The design began as a 64-residue minibinder against the bacterial UPF0235 protein BWX66_01498.

Target sequence: MSWIEQRNDGVVVLISVRPRASRSAVTGISGGRLRVEVNSAPQDGEATRQALETLAKAVGAKASDATLLQGATNRHKVVFIAGVQVDECKKRLGID

Starting binder: DEEERLYEEYMSLSKEEREELAEIMRKHGFGRSEVYVFKYGIPEADKENMAELMKRVKEVVASQ

Here is the predicted structure of the unmutated complex.
């Protein structure tokens, strides 16, 4: 599976979450997953929440519109974002 | 076990029931993507995440 795929009106994105970064940002692709760095410590689900918000904003979706499909306790996660297209996501992220 | 029951309950919903619950979800602050996943299903959604979503939906329905 590609790191991003179209599912009807939305996209499924494979990510890897890196906590304790200097800031929250989408930083590229590594190991077939989109790297999402977050400022928080890895505890209490906060890193996951920040990762979903960071990803949503980076692709032009509302901060609250990314939802988790897999990986609640794993840095490797699968995320769904409705209302966006693969090509637009790639353009906004600067990834071809 | 609770996860399994919740997942089976979600899987037993008719199309009409999913539509009705999706409208309730929208009125109670669920995000666009959560409503979509619940209403239509997505192959990549695992049992754990669907069970948790079903649990949250049941809590909202019970509060009405």
């Amino acid at each position: 599976m590609s790191w991003i795929e179209q599912r009807n009106d939305g996209v499924v994105v494979l990510i890897s979450v890196r906590p304790r970064a200097s800031r929250s940002a989408v930083t590229g692709i590594s190991g077939g997953r989109l790297r999402v760095e977050v400022n928080s410590a890895p505890q209490d689900g906060e890193a996951t929440r920040q990762a979903l918000e960071t990803l949503a904003k980076a692709v032009g979706a509302k901060a609250s519109d990314a939802t988790l499909l897999q990986g609640a306790t794993n840095r490797h996660k699968v995320v769904f974002i409705a209302g966006v297209q693969v090509d637009e996501c790639k353009k906004r992220l600067g990834i071809d | 076990d609770e996860e399994e029951r919740l997942y089976e309950e979600y899987m037993s919903l008719s199309k009409e029931e999913r539509e009705e619950l999706a409208e309730i979800m929208r009125k109670h602050g669920f995000g666009r993507s959560e409503v979509y996943v619940f209403k239509y299903g997505i192959p990549e959604a695992d049992k754990e995440n669907m069970a948790e979503l079903m649990k949250r939906v049941k809590e909202v329905v019970a509060s009405q």

The binder's third helix lay across the target's Asp65, Thr67, Leu69, Phe80 and Ala82. The following loop reached target Arg7 and paired with the backbone at Leu69 and Gln70, while the fourth helix rested on Leu68 and Leu69. All structures and binding outcomes here were computed, not measured. Edits always refer to the binder, and the best design at each point is called the incumbent.

## Variant 1

The edits were Ser33Gly, Glu34Thr and Glu44Ala. Ser33 had hydrogen-bonded to the target backbone at Asp65 and Ala82 and packed against Thr67 and Phe80. Glu34 had grazed target Thr67, and Glu44 had formed a salt bridge with Arg7, touched Val12 and bonded through backbone to Gln70.

This mutant was predicted to bind less avidly than the starting design. Gly33 and Thr34 hydrogen-bonded to target Ser64 and Thr67 respectively, but Ala44 kept only the Gln70 bond. The lost salt bridge may have outweighed the gains.

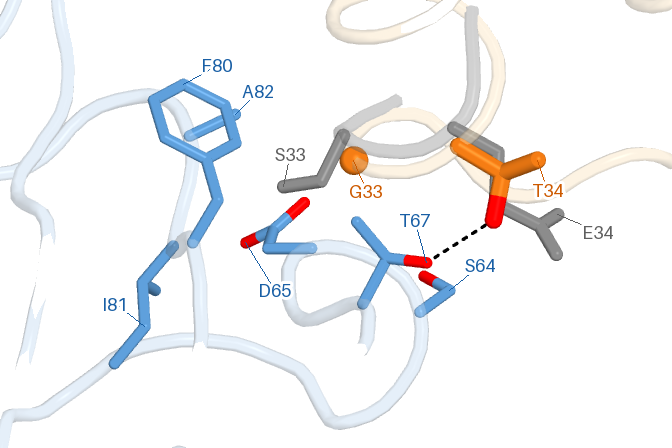
Ser33Gly and Glu34Thr near target Ser64, Asp65 and Thr67, with old side chains gray, new ones orange and target residues blue. The close-ups each come from a single predicted structure, whose polar contacts are dashed; the text counts only contacts that most of the models share.

## Variant 2

Glu34Pro and Glu44Leu came with Asp46Glu, at a loop residue that paired backbones with target Leu69 and leaned on Gln70.

With these in place, predicted binding was far weaker than the incumbent's, and no reliable pose emerged. Proline can disrupt a helix and leucine cannot form a salt bridge, so either might have contributed.

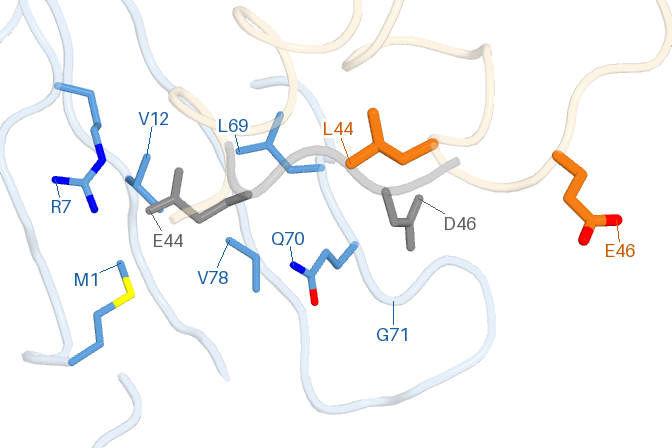
Glu44Leu and Asp46Glu overlaid on the earlier pose, near target Arg7, Leu69 and Gln70.

## Variant 3

Tyr36Phe joined Asp46Met. Tyr36 had hydrogen-bonded to target Asn8 and packed against Phe80.

If these edits were made, binding would probably be severely compromised. The model could not place the binder confidently. Phenylalanine lacks the hydroxyl that presumably bonded to Asn8, although Met46 could also have been responsible.

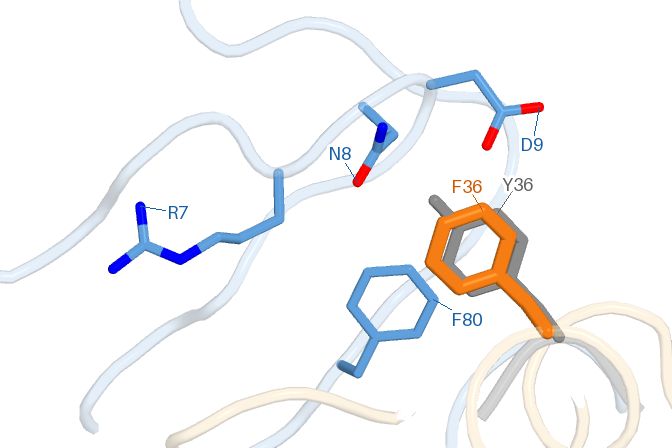
Tyr36Phe near target Asn8 and Phe80.

## Variant 4

Ser33Gly returned alongside Ile42Leu, at a loop position that had touched only target Phe80.

The predicted outcome against the incumbent was a gain, and both edits were carried forward. Leu42 reached target Arg7, Leu69 and Phe80. Binder Gly33 and Arg32 made backbone bonds to target Ser64, and Val37 added contact with Thr67. Glycine perhaps let the helix settle closer while leucine covered more nonpolar surface, but neither was tested alone.

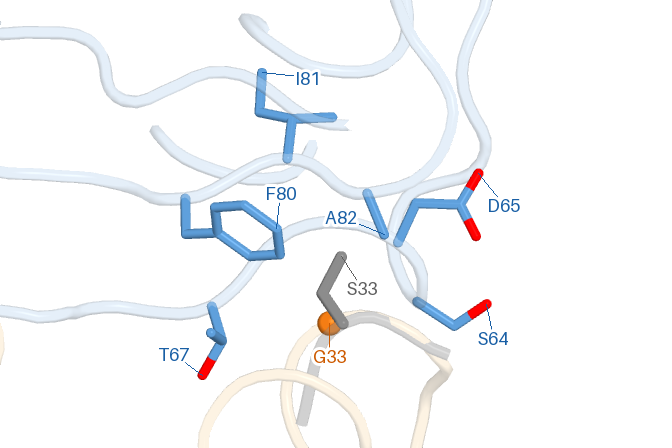
Ser33Gly near target Ser64, Asp65 and Thr67.

## Variant 5

Gly31Phe enlarged a loop residue that skimmed target Ser64, and Leu42Thr replaced the newly installed leucine.

In summary, the prediction was a large setback, with no dependable pose. A ring may have crowded the approach to Ser64, and the shorter, polar threonine probably covered Leu69 and Phe80 poorly.

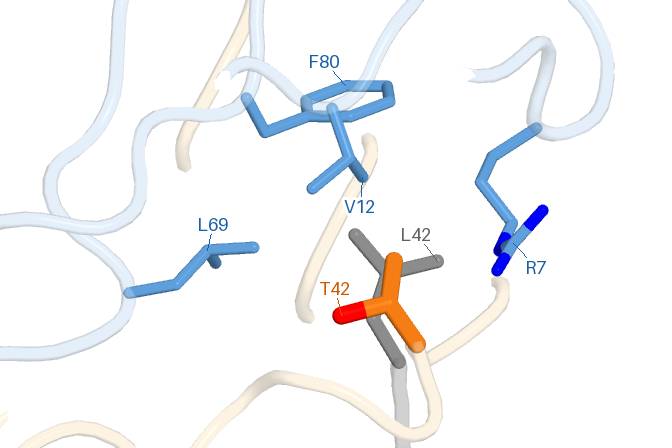
Leu42Thr near target Arg7, Leu69 and Phe80.

## Variant 6

Glu19Asp altered a second-helix residue with no steady target contact, and Ala45Val one that brushed target Leu69.

The mutant was expected to bind about as well as the incumbent, which stayed. Asp19 remained out of contact, and Val45 packed against Leu69 without evident benefit.

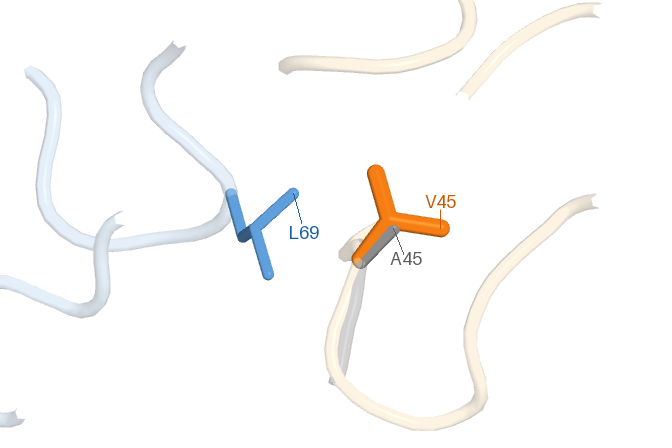
Ala45Val beside target Leu69.

## Variant 7

The edits were Glu34Ala, Glu48Pro and Asn49Glu. Glu34 and Glu48 had only grazed target Thr67 and Ala72 respectively. Asn49 had rested on target Leu68 and Leu69 and hydrogen-bonded to the latter's backbone.

With these edits, modelled binding was stronger, and all three entered the incumbent. Glu49 kept the packing without the hydrogen bond, Ala34 still grazed Thr67, and Pro48 made no steady contact. Binder Gly33 switched its backbone bond from target Ser64 to Asp65. These contacts did not explain the gain, though alanine favors helices and proline can suit a helix's first turn.

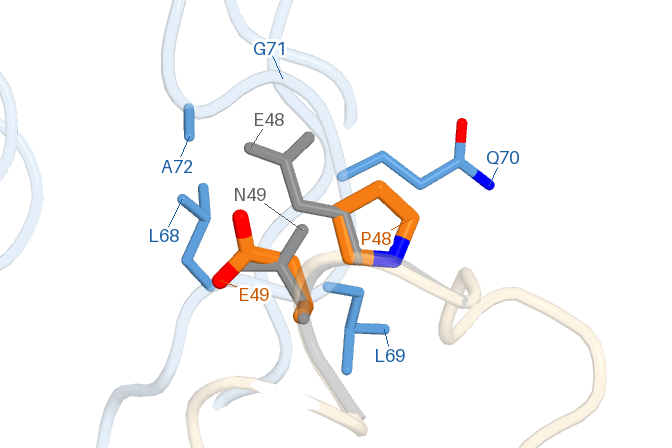
Asn49Glu and Glu48Pro near target Leu68, Leu69 and Ala72.

## Variant 8

Gly33Ala and Glu49Thr changed the residues bonded to target Asp65 and resting on Leu68 and Leu69, respectively.

Binding would probably suffer greatly from this pair, which left the pose uncertain. Serine had fitted at 33 originally, so size alone was an incomplete explanation. Threonine, branched next to the backbone, may have suited the fourth helix poorly.

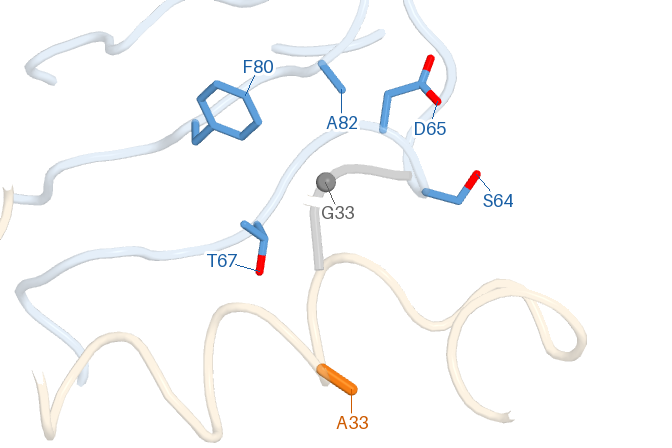
Gly33Ala overlaid on the earlier pose, near target Asp65 and Thr67.

## Variant 9

Val37Gln replaced a side chain nestled against target Thr67, Leu69 and Phe80, and Glu44Asp shortened the partner of target Arg7.

The computed outcome was a heavy loss, without a trustworthy pose. Glutamine would bring a polar amide into a largely nonpolar patch, and aspartate might have fallen short of Arg7 despite keeping the charge.

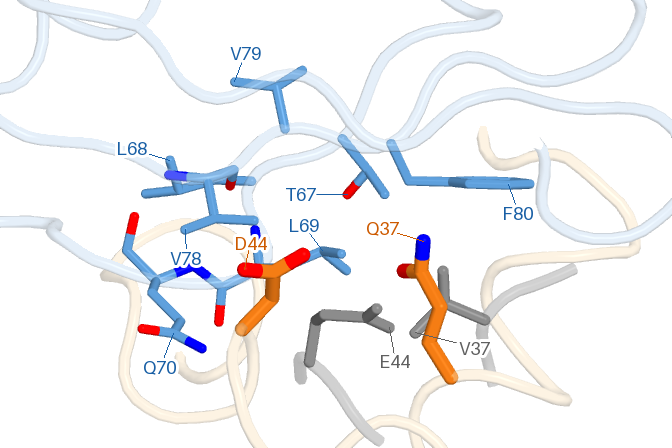
Glu44Asp and Val37Gln overlaid on the earlier pose, near target Leu69, Gln70 and Phe80.

## Variant 10

Val37Ala, Ala45Lys and Glu49Asp altered three residues that all touched target Leu69, Ala45 only lightly.

The forecast was a major setback, and the binder found no convincing position. Shortening both 37 and 49 plausibly removed packing around Leu69, while lysine added charge beside it.

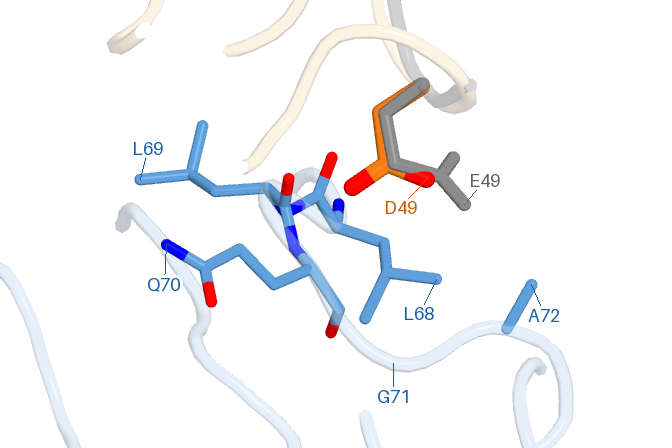
Glu49Asp overlaid on the earlier pose, near target Leu68 and Leu69.

## Variant 11

Arg32Gln came with Ala34Val and Leu42Ala. Arg32 had formed a salt bridge with target Asp65, bonded to Ser64's backbone and touched Ala82. Ala34 had skimmed target Thr67, and Leu42 had spanned Arg7, Leu69 and Phe80.

This mutant was predicted to bind far less avidly than the incumbent. Gln32 reduced the salt bridge to a hydrogen bond, Val34 added nothing, and Ala42 reached only Leu69. Losing both charge pairing and packing probably explained the drop.

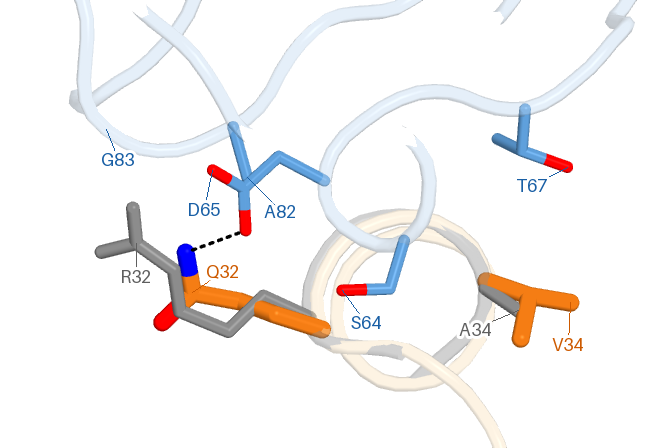
Arg32Gln and Ala34Val near target Asp65, Thr67 and Ala82.

## Variant 12

Arg32Lys changed the partner of target Asp65, and Asp46Arg reversed the charge beside target Gln70.

With both in place, predicted binding was about the same, and neither was kept. Lys32 preserved the salt bridge, and Arg46 the Leu69 backbone bond and Gln70 packing. Binder Glu49 gained bonds to the target backbone at Gly71 and Ala72. A positive charge apparently sufficed at 32, and aspartate was not essential at 46.

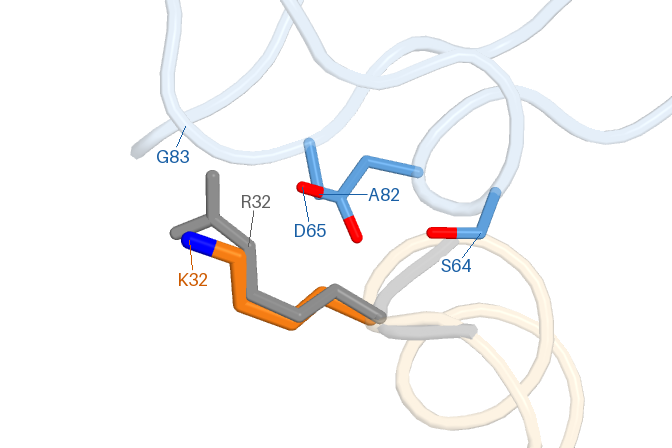
Arg32Lys near target Asp65 and Ala82.

## Variant 13

Gly33Pro, Glu44Gln and Glu49Ile changed residues contacting target Asp65, Arg7 and Leu68, respectively.

If made, these edits would probably compromise binding badly. No credible pose was found. Proline has no amide hydrogen to donate to a backbone bond, and glutamine lacks the charge to pair with Arg7, so there were several possible causes.

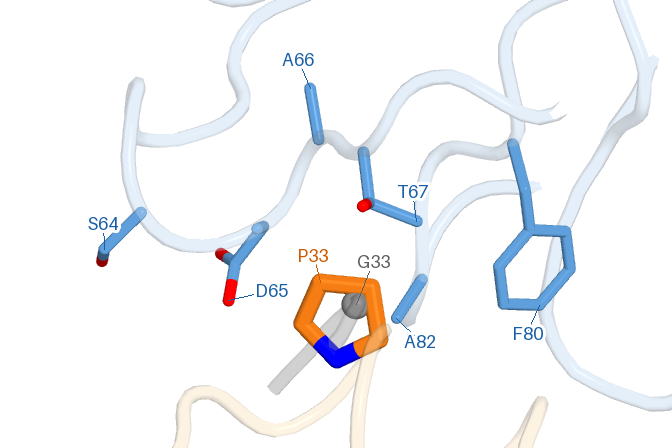
Gly33Pro near target Ser64, Asp65 and Thr67.

## Variant 14

Ala34Lys, Asp46Leu and Glu49Ile edited positions along the target strand running from Thr67 to Gln70.

Against the incumbent, the predicted result was a steep loss, with the placement unresolved. Isoleucine might have seemed a match for target Leu68 and Leu69, but its branching may have fitted poorly. The accompanying edits prevented a firm conclusion.

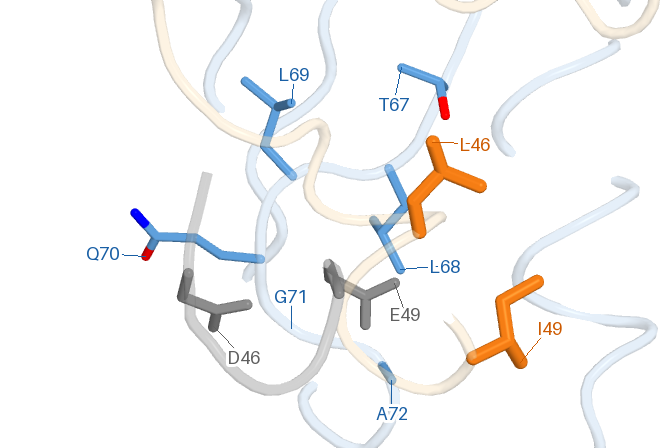
Glu49Ile and Asp46Leu overlaid on the earlier pose, near target Leu68, Leu69 and Gln70.

## Variant 15

Arg32Met replaced the partner of target Asp65, while Val37Ser and Leu42Tyr changed two residues packed against target Leu69 and Phe80.

Overall, this was a large predicted setback, and the model settled on no firm pose. Methionine removed the charge, serine offered little nonpolar surface, and tyrosine may have been too bulky.

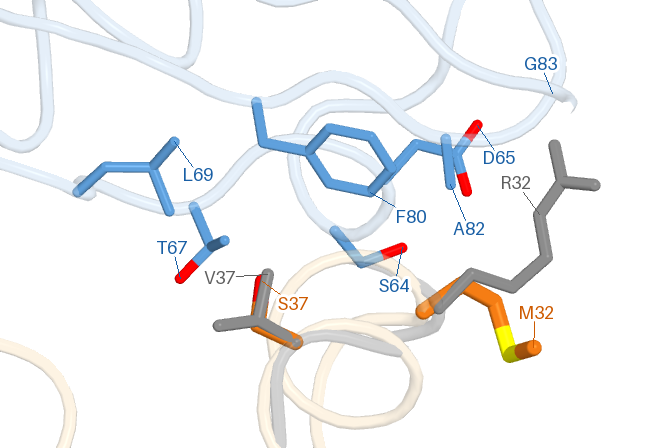
Val37Ser and Arg32Met overlaid on the earlier pose, near target Asp65, Leu69 and Phe80.

## Variant 16

Gly31Ala and Ala34Ser changed light contacts with target Ser64 and Thr67, and Asp46Lys the residue paired with target Leu69.

The mutant was expected to bind much less avidly than the incumbent. Ala31 packed against Ser64, Ser34 bonded to Thr67, and Lys46 kept the earlier contacts, but binder Gly33 lost its bond to target Asp65. Since arginine had been tolerated at 46, a disturbance near the start of the third helix seemed the likelier cause.

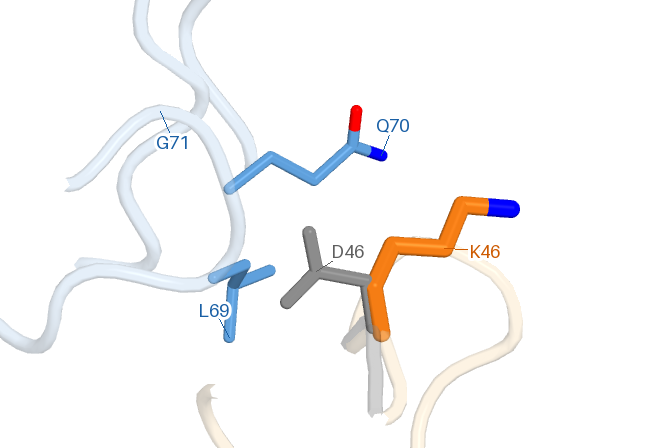
Asp46Lys near target Leu69 and Gln70.

## Variant 17

Gly33Glu, Tyr36Lys and Glu49Pro replaced the residues contacting target Asp65, Asn8 and Phe80, and the Leu68–Leu69 pair, respectively.

With these edits, computed binding was far weaker and the pose unreliable. Glutamate may have been repelled by Asp65, lysine gave up the aromatic ring, and a second consecutive proline could have distorted the fourth helix.

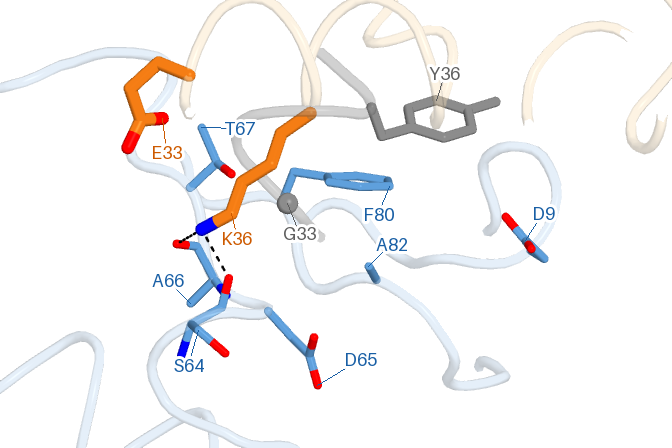
Tyr36Lys and Gly33Glu overlaid near target Asp65, Thr67 and Phe80.

## The final design

Variant 7 was the best overall, carrying Ser33Gly, Glu34Ala, Ile42Leu, Glu48Pro and Asn49Glu. It was predicted to bind far better than the start, with a confidently modelled interface.

Final binder: DEEERLYEEYMSLSKEEREELAEIMRKHGFGRGAVYVFKYGLPEADKPEMAELMKRVKEVVASQ

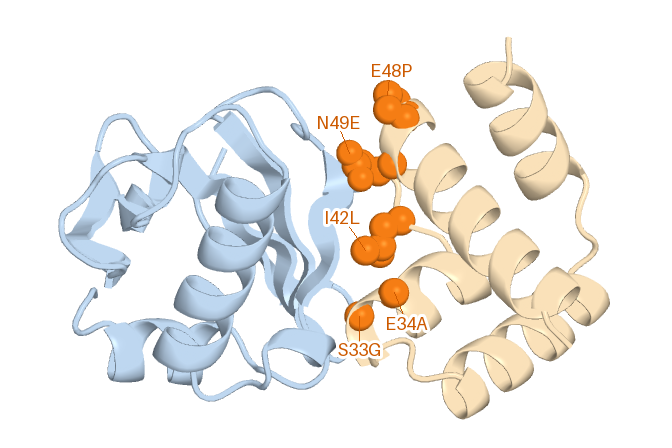
The final complex, with the target pale blue, the binder pale orange and side chains that differ from the start as orange spheres.

## What the target wants

The predictions favored covering target Leu69 and Phe80 with medium-sized nonpolar side chains, binder Val37 and Leu42, with Tyr36 also touching Phe80 and bonding to Asn8. Charge pairs flanked this patch: arginine or lysine at binder 32 for target Asp65, and glutamate at 44 for target Arg7. Glycine was favored at binder 33, where backbones met, and Glu49 lay over the target's leucine pair. Position 46 paired through its backbone and accepted aspartate or arginine, though other replacements appeared only in much weaker variants.

The predictions disfavored small or polar residues at 37 and 42, neutralizing either charge pair, replacing Gly31, Gly33 or Tyr36, and short or branched residues at 49. Because every variant combined edits, these preferences remain inferences about individual positions.